# Mutating a nanobody against a HicA family toxin

The surface this nanobody covered combined β-strands, a neighboring helical face and the loops around them. It belongs to a bacterial addiction module toxin of the HicA family.

Target sequence: MKAVCGKAFTRVLERHGWKLLRMKGSHDVYAKEGSVVRLSVPVHGNKPMRKGLLSFFLKMAGFSQKDLG

Starting nanobody (VHH): QVQLVESGGGSVQAGGSLRLSCVASGDIDGIEASGWFRQAPGKEREGVAALRWEDGSTYYADSVKGRFTVSLDNAKNTVYLQMNSLKPEDTALYYCAATTVSVPYGPLRLPYLYWGQGTQVTVSA

Here is the predicted structure of the unmutated complex.
């Protein structure tokens, strides 16, 4: 699993049509038209997200690891 | 990381009430929804009730509608399950769960990332 920080992941989300819906503490919440799912992404500078959390977001967004490129 | 700790389980007779508590700690700003799940011996785990943290919207399984109420105390980061009119069929291990995703009107079938240890509820005839 590639190490990815929250900010990098939000850029991946934006490339795939997800838009920032709101901010909550250190989390950026993303939504996409046509999807009922909201993703609460932790943004802590360059700190990588835990692999379990990243894997969960990939699953919920319908991404594979190739989309992180 | 989010840690969830349930309490409030126990034994009651049919018709009785119990209130379960689930205290969340850690990165609670990431929680978008909480849910209560239960598993009886020999059965699959099933969703009971869920709540969105953003607006307090609640969702219930048909088997508990009108009897159970889920609520959130934001000040204490605690989710409650008030269980009234308990039946022997409600006997199960009850789990609190939380997730970093939400839906505007989603069912109890959302994937949940964080889970508590469970608290036993036993209802005697």
């Amino acid at each position: 699993m590639k190490a990815v920080c929250g900010k990098a992941f939000t850029r991946v989300l934006e490339r795939h049509g997800w838009k920032l819906l709101r901010m909550k503490g250190s989390h950026d919440v993303y939504a996409k038209e046509g999807s009922v799912v909201r993703l609460s992404v932790p943004v802590h500078g360059n700190k990588p997200m835990r692999k379990g959390l990243l894997s969960f977001f990939l699953k919920m967004a319908g991404f594979s690891q190739k989309d992180l490129g | 990381q989010v840690q969830l700790v349930e309490s409030g389980g126990g034994s009651v007779q049919a018709g009785g009430s119990l209130r379960l508590s689930c205290v969340a700690s850690g990165d609670i700003d990431g929680i978008e929804a909480s849910g209560w799940f239960r598993q009886a011996p020999g059965k699959e785990r099933e969703g009971v009730a869920a709540l969105r943290w953003e607006d307090g919207s609640t969702y219930y399984a048909d088997s508990v509608k009108g009897r159970f109420t889920v609520s959130l105390d934001n000040a204490k980061n605690t989710v409650y399950l008030q269980m009234n009119s308990l039946k022997p069929e409600d006997t199960a291990l009850y789990y609190c769960a939380a997730t970093t995703v939400s839906v505007p009107y989603g069912p109890l079938r959302l994937p949940y990332l964080y889970w508590g240890q469970g608290t036993q509820v036993t209802v005697s005839a």

Every structure and binding verdict here came from computation, not experiment. Residues are numbered sequentially along each chain, without an antibody numbering scheme, and all mutations are in the binder.

## T100F and P111E

T100F and P111E were predicted to give stronger binding than the starting design's. The start could not be placed reliably on the target, whereas this variant settled into a defined position. In CDR3, Phe100 packed against target His27, Leu53 and Phe57, and its backbone hydrogen-bonded to that of target Ser40. Binder Glu111 formed a salt bridge with target Lys59.

An aromatic ring suits a hydrophobic patch, and a carboxylate suits a lysine, so either mutation could have helped. Both were carried forward.

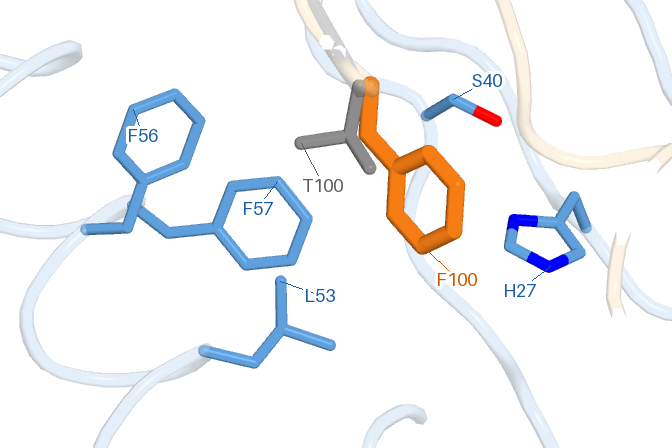
T100F beside target His27, Ser40, Leu53, Phe56 and Phe57, with the old side chain gray, the new one orange and the target's residues blue. Dashes in these pictures mark polar contacts in a single prediction; the text follows the consensus of the predictions, so the two can differ.

## G30V and S102A

With G30V and S102A, the binder was predicted to grip far worse than the best design so far. Gly30 in CDR1 had hydrogen-bonded through its backbone to target Ser40, and Ser102 in CDR3 had paired with the backbone of target Arg38. No dependable binding arrangement remained. Valine may not fit where glycine did, although the alanine could also have contributed.

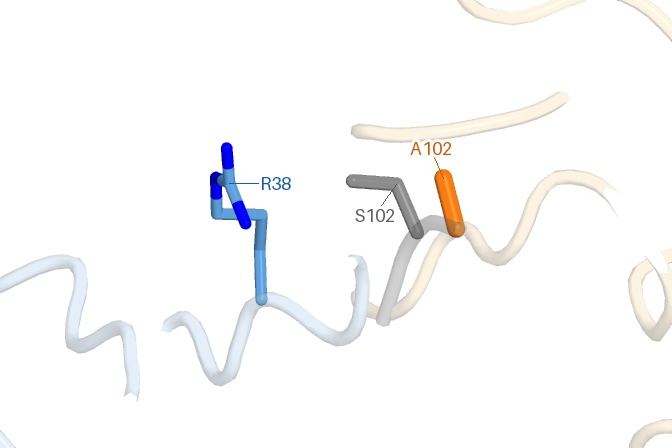
S102A beside target Arg38.

## T99P and F100Y

With T99P and F100Y in place, the modelled binder fell far short of the best design so far. Binder Thr99 had only grazed target Phe56, while Phe100 had lain on the hydrophobic patch. The variant's position was now uncertain. Proline could have distorted CDR3, or tyrosine's hydroxyl could have been costly to bury.

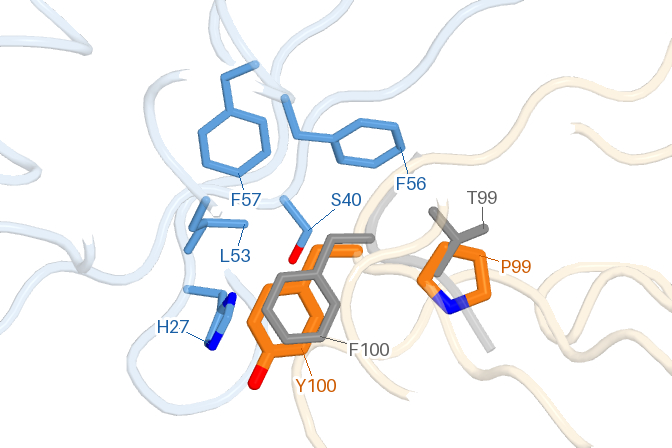
F100Y and T99P near target His27, Ser40, Leu53, Phe56 and Phe57.

## D27G and V101P

If tested, D27G with V101P would be expected to come out far behind the best design so far. Asp27 in CDR1 had touched and hydrogen-bonded to target His27, and Val101 in CDR3 had nestled among target Leu39, Phe56, Phe57 and Met60. No convincing complex emerged. Glycine removes the side chain, while proline may have bent a stretch that paired with the target's strand on either side.

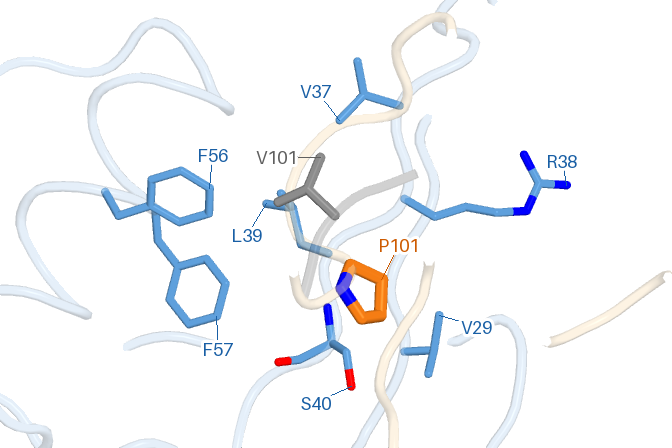
V101P, overlaid on the earlier design's pose, near target Arg38, Leu39, Ser40, Phe56 and Phe57.

## Y112M

For Y112M, the predicted effect was stronger binding than in the best design so far. Neither residue at this CDR3 position made lasting contact with the target, and binder Val101 lost its packing against target Leu39. The contacts did not explain the gain. Met112 was kept.

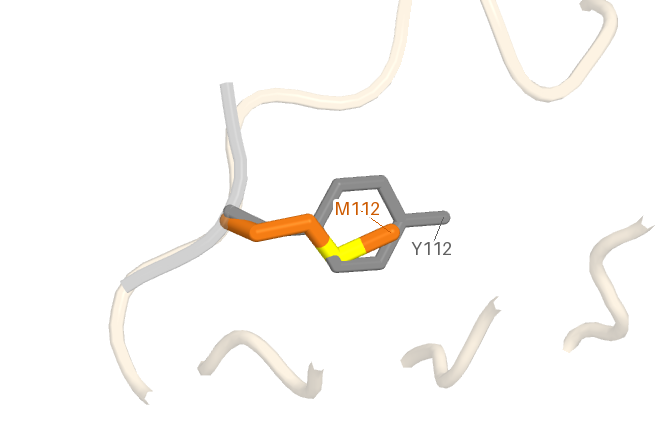
Y112M, with no target residue near enough to draw.

## I31V and F100V

With I31V and F100V, the computed grip was far worse than that of the best design so far. Binder Val100 kept the backbone bond to target Ser40 and touched target Phe56 and Phe57, but no longer reached His27 or Leu53. Binder Leu113 also lost target Leu53.

New contacts did not compensate. Binder Val31 made a backbone hydrogen bond to target Lys24, which isoleucine had only brushed, binder Glu54 gained a salt bridge to target Arg38, and binder Val101 regained target Leu39. Valine was plausibly too small at position 100, though its effect was not isolated.

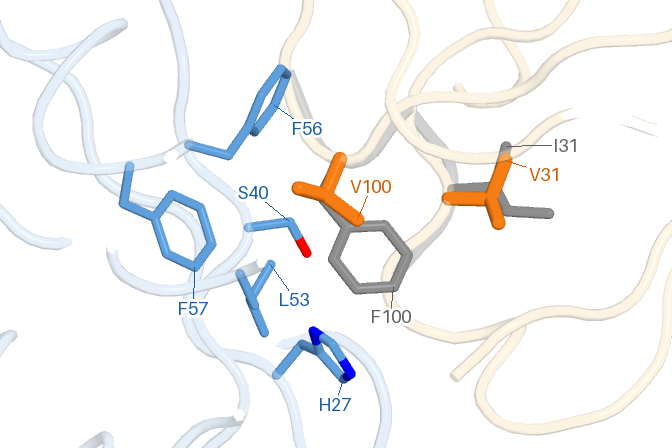
F100V and I31V with target His27, Ser40, Leu53, Phe56 and Phe57.

## A33V and P104L

With A33V and P104L in place, the binder was predicted to outperform the best design so far. Position 33 in CDR1 made no persistent target contact before or after. Leu104 in CDR3 rested on target Val36, as proline had, and added a hydrogen bond between their backbones. Binder Val101 also recovered target Leu39.

Unlike proline, leucine has a backbone NH and more freedom to adjust, which may have extended the pairing. Both mutations were retained, their separate effects unknown.

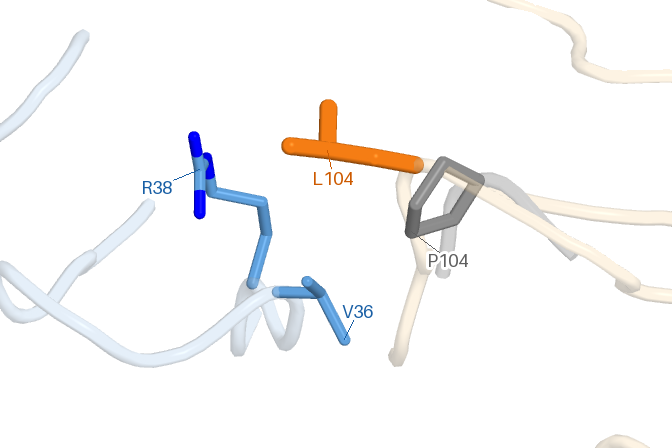
P104L beside target Val36 and Arg38.

## D27E and S102G

In a test, D27E with S102G would be expected to trail the best design so far. The binder's longer Glu27 hydrogen-bonded to target His44, giving up aspartate's contacts with target His27. Binder Gly102 kept the backbone bond to target Arg38. Either the switch of histidines or a more flexible CDR3 could explain the decline.

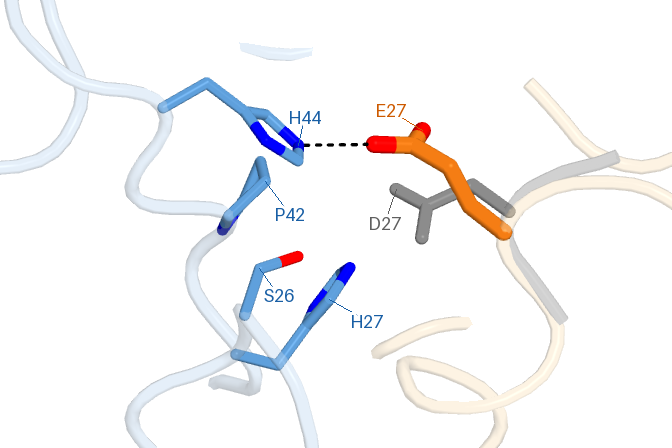
D27E near target Ser26, His27, Pro42 and His44.

## G30T and Y114R

For G30T and Y114R, the expected effect was much weaker binding than in the best design so far. Binder Gly30 had bonded to target Ser40, whereas Tyr114 in CDR3 had no stable partner on the target. The variant could not be positioned reliably. The earlier replacement of Gly30 had also ended this way, suggesting little tolerance for a side chain, though each came with another mutation.

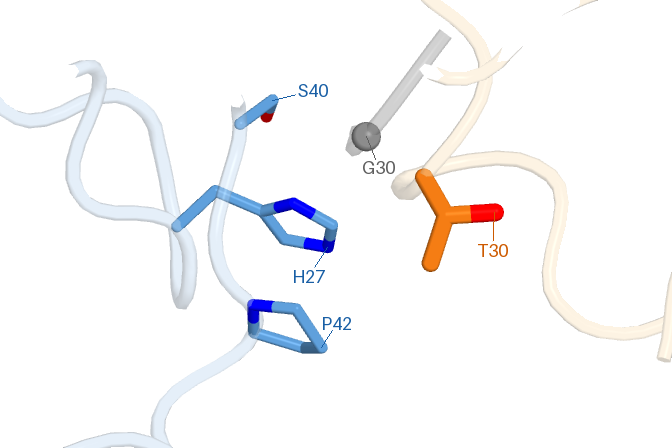
G30T near target His27, Ser40 and Pro42.

## D27S and I31Y

With D27S and I31Y, the binder was predicted to hold the target far less well than the best design so far. No trustworthy arrangement was found. Serine may not have reproduced binder Asp27's contacts with target His27, or a bulky tyrosine may have crowded CDR1 where isoleucine had skimmed target Lys24.

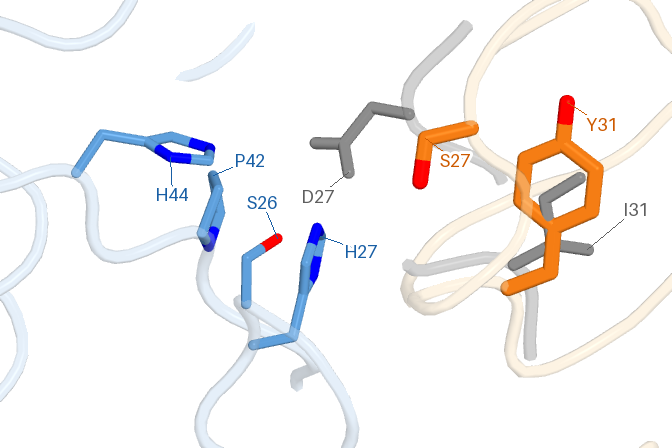
D27S and I31Y with target Ser26, His27, Pro42 and His44.

## L104W and E111K

Carrying L104W and E111K, the modelled binder greatly underperformed the best design so far. Binder Trp104 preserved the packing and backbone bond with target Val36. Binder Lys111 still touched target Phe56 but lost target Met60, and placed a positive charge beside target Lys59, where the salt bridge had been. Repulsion was the more evident explanation, although tryptophan's bulk could have mattered too.

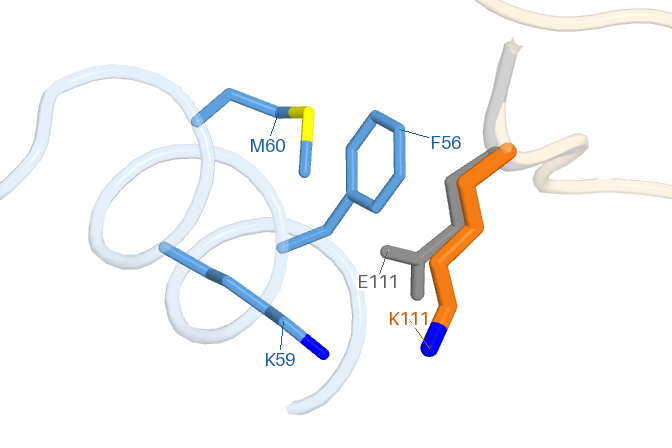
E111K beside target Phe56, Lys59 and Met60.

## D29T and E54D

If tested, D29T with E54D would be expected to finish behind the best design so far. In CDR1, position 29 traded packing on target Gly25 for a backbone hydrogen bond to target Lys24. That lysine also gained a backbone bond from binder Ile31 and a salt bridge from binder Glu32. In CDR2, the shorter Asp54 kept the salt bridge to target Arg22 but stopped packing against it. The lost packing may have outweighed the added polar contacts.

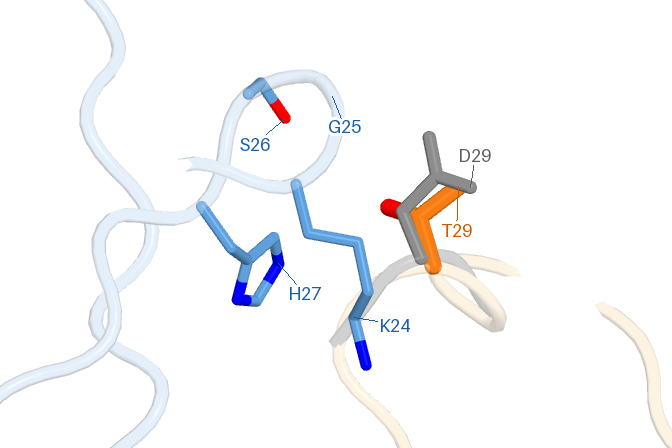
D29T beside target Lys24, Gly25, Ser26 and His27.

## Y105W and Y114I

For Y105W and Y114I, the computed effect was far weaker binding than in the best design so far. In CDR3, Trp105 leaned on target Val36 as tyrosine had, and position 114 still made no consistent target contact. The contacts left this large loss unexplained.

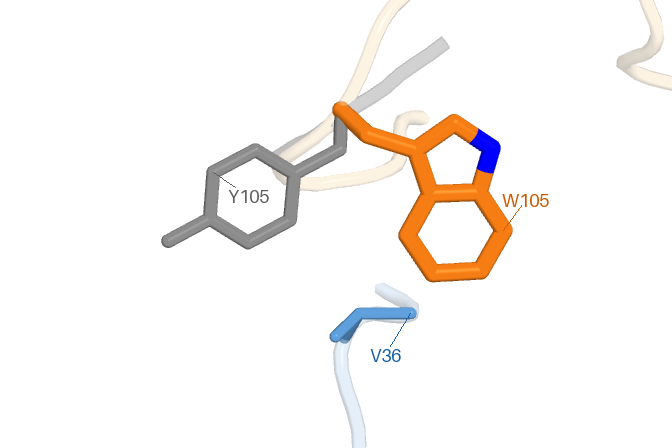
Y105W beside target Val36.

## I28T and L113F

With I28T and L113F, the binder was predicted to grip better than the best design so far. Neither residue at position 28 in CDR1 engaged the target steadily. Phe113 in CDR3 kept leucine's contacts with target Leu53 and Phe56 and also reached target Gly52, while binder Phe100 gained packing against target Ser40.

A glycine leaves open space on a helix, which the larger ring may have covered. Both mutations were carried forward, and neither could be credited alone.

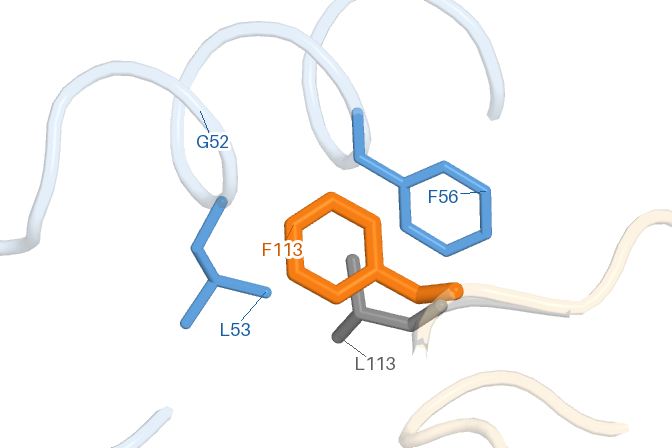
L113F beside target Gly52, Leu53 and Phe56.

## F100L

With F100L in place, the binder was predicted to perform far below the best design so far. Binder Leu100 kept the backbone bond to target Ser40 and the packing on target Leu53 and Phe57, but no longer packed against target His27 or Ser40. This isolated change suggested that hydrophobicity was not enough, and that the site favored phenylalanine's broad, flat ring.

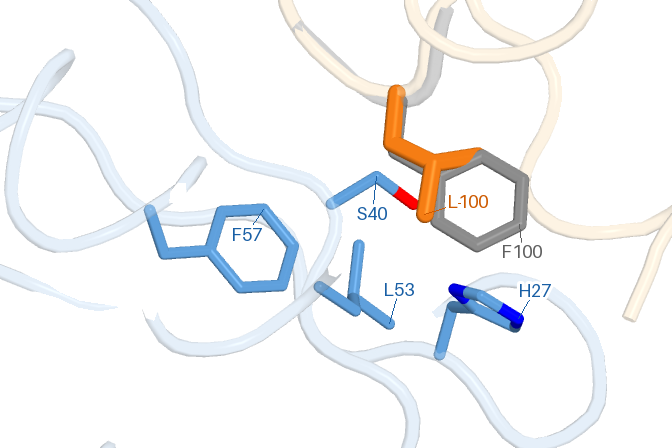
F100L beside target His27, Ser40, Leu53 and Phe57.

## R52F and E54D

Put to a test, R52F with E54D would be expected to lag behind the best design so far. Position 52 in CDR2 had no sustained target contact either way. Binder Asp54 again kept its salt bridge to target Arg22 while losing the packing, and binder Asp29 gained a backbone bond to target Lys24. Both variants containing E54D fell behind, hinting that glutamate's length mattered, though neither isolated it.

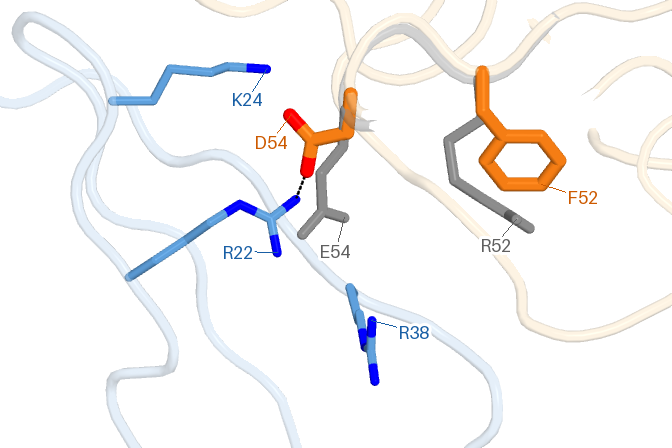
E54D and R52F with target Arg22, Lys24 and Arg38.

## The resulting design

The best design overall combined I28T, A33V, T100F, P104L, P111E, Y112M and L113F. Its predicted binding was far better than the start's, and its interface was modelled with confidence.

Final sequence: QVQLVESGGGSVQAGGSLRLSCVASGDTDGIEVSGWFRQAPGKEREGVAALRWEDGSTYYADSVKGRFTVSLDNAKNTVYLQMNSLKPEDTALYYCAATFVSVLYGPLRLEMFYWGQGTQVTVSA

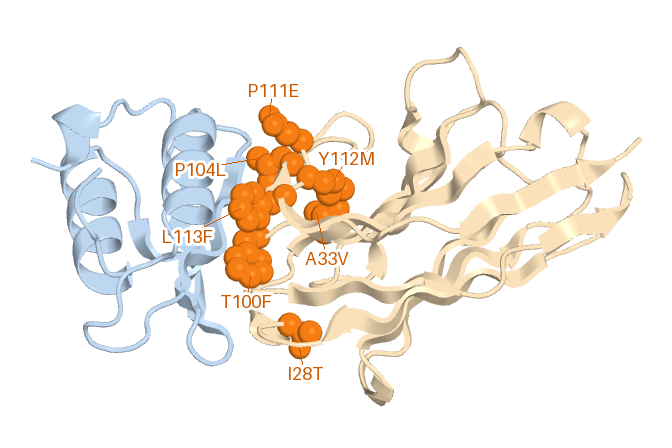
The whole final complex, with the target pale blue, the binder pale orange and side chains that differ from the start as orange spheres.

## What this target wants from a binder

The predictions favored a CDR3 whose backbone, at positions 100, 102 and 104, paired with target Ser40, Arg38 and Val36. Against the target's hydrophobic helical face, they favored phenylalanine at binder positions 100 and 113 and valine at 101, with an acidic residue at 111 facing target Lys59. Binder Leu104 and Tyr105 covered target Val36. In the other loops, they favored keeping Asp27 against target His27, Gly30 by target Ser40, and Glu54 at target Arg22, which binder Glu32 also engaged.

The clearest thing to avoid was leucine in place of binder Phe100. Paired mutations also argued, less directly, against valine or tyrosine there, proline at 99 or 101, a side chain at 30, a shorter acid at 54 and a positive charge at 111.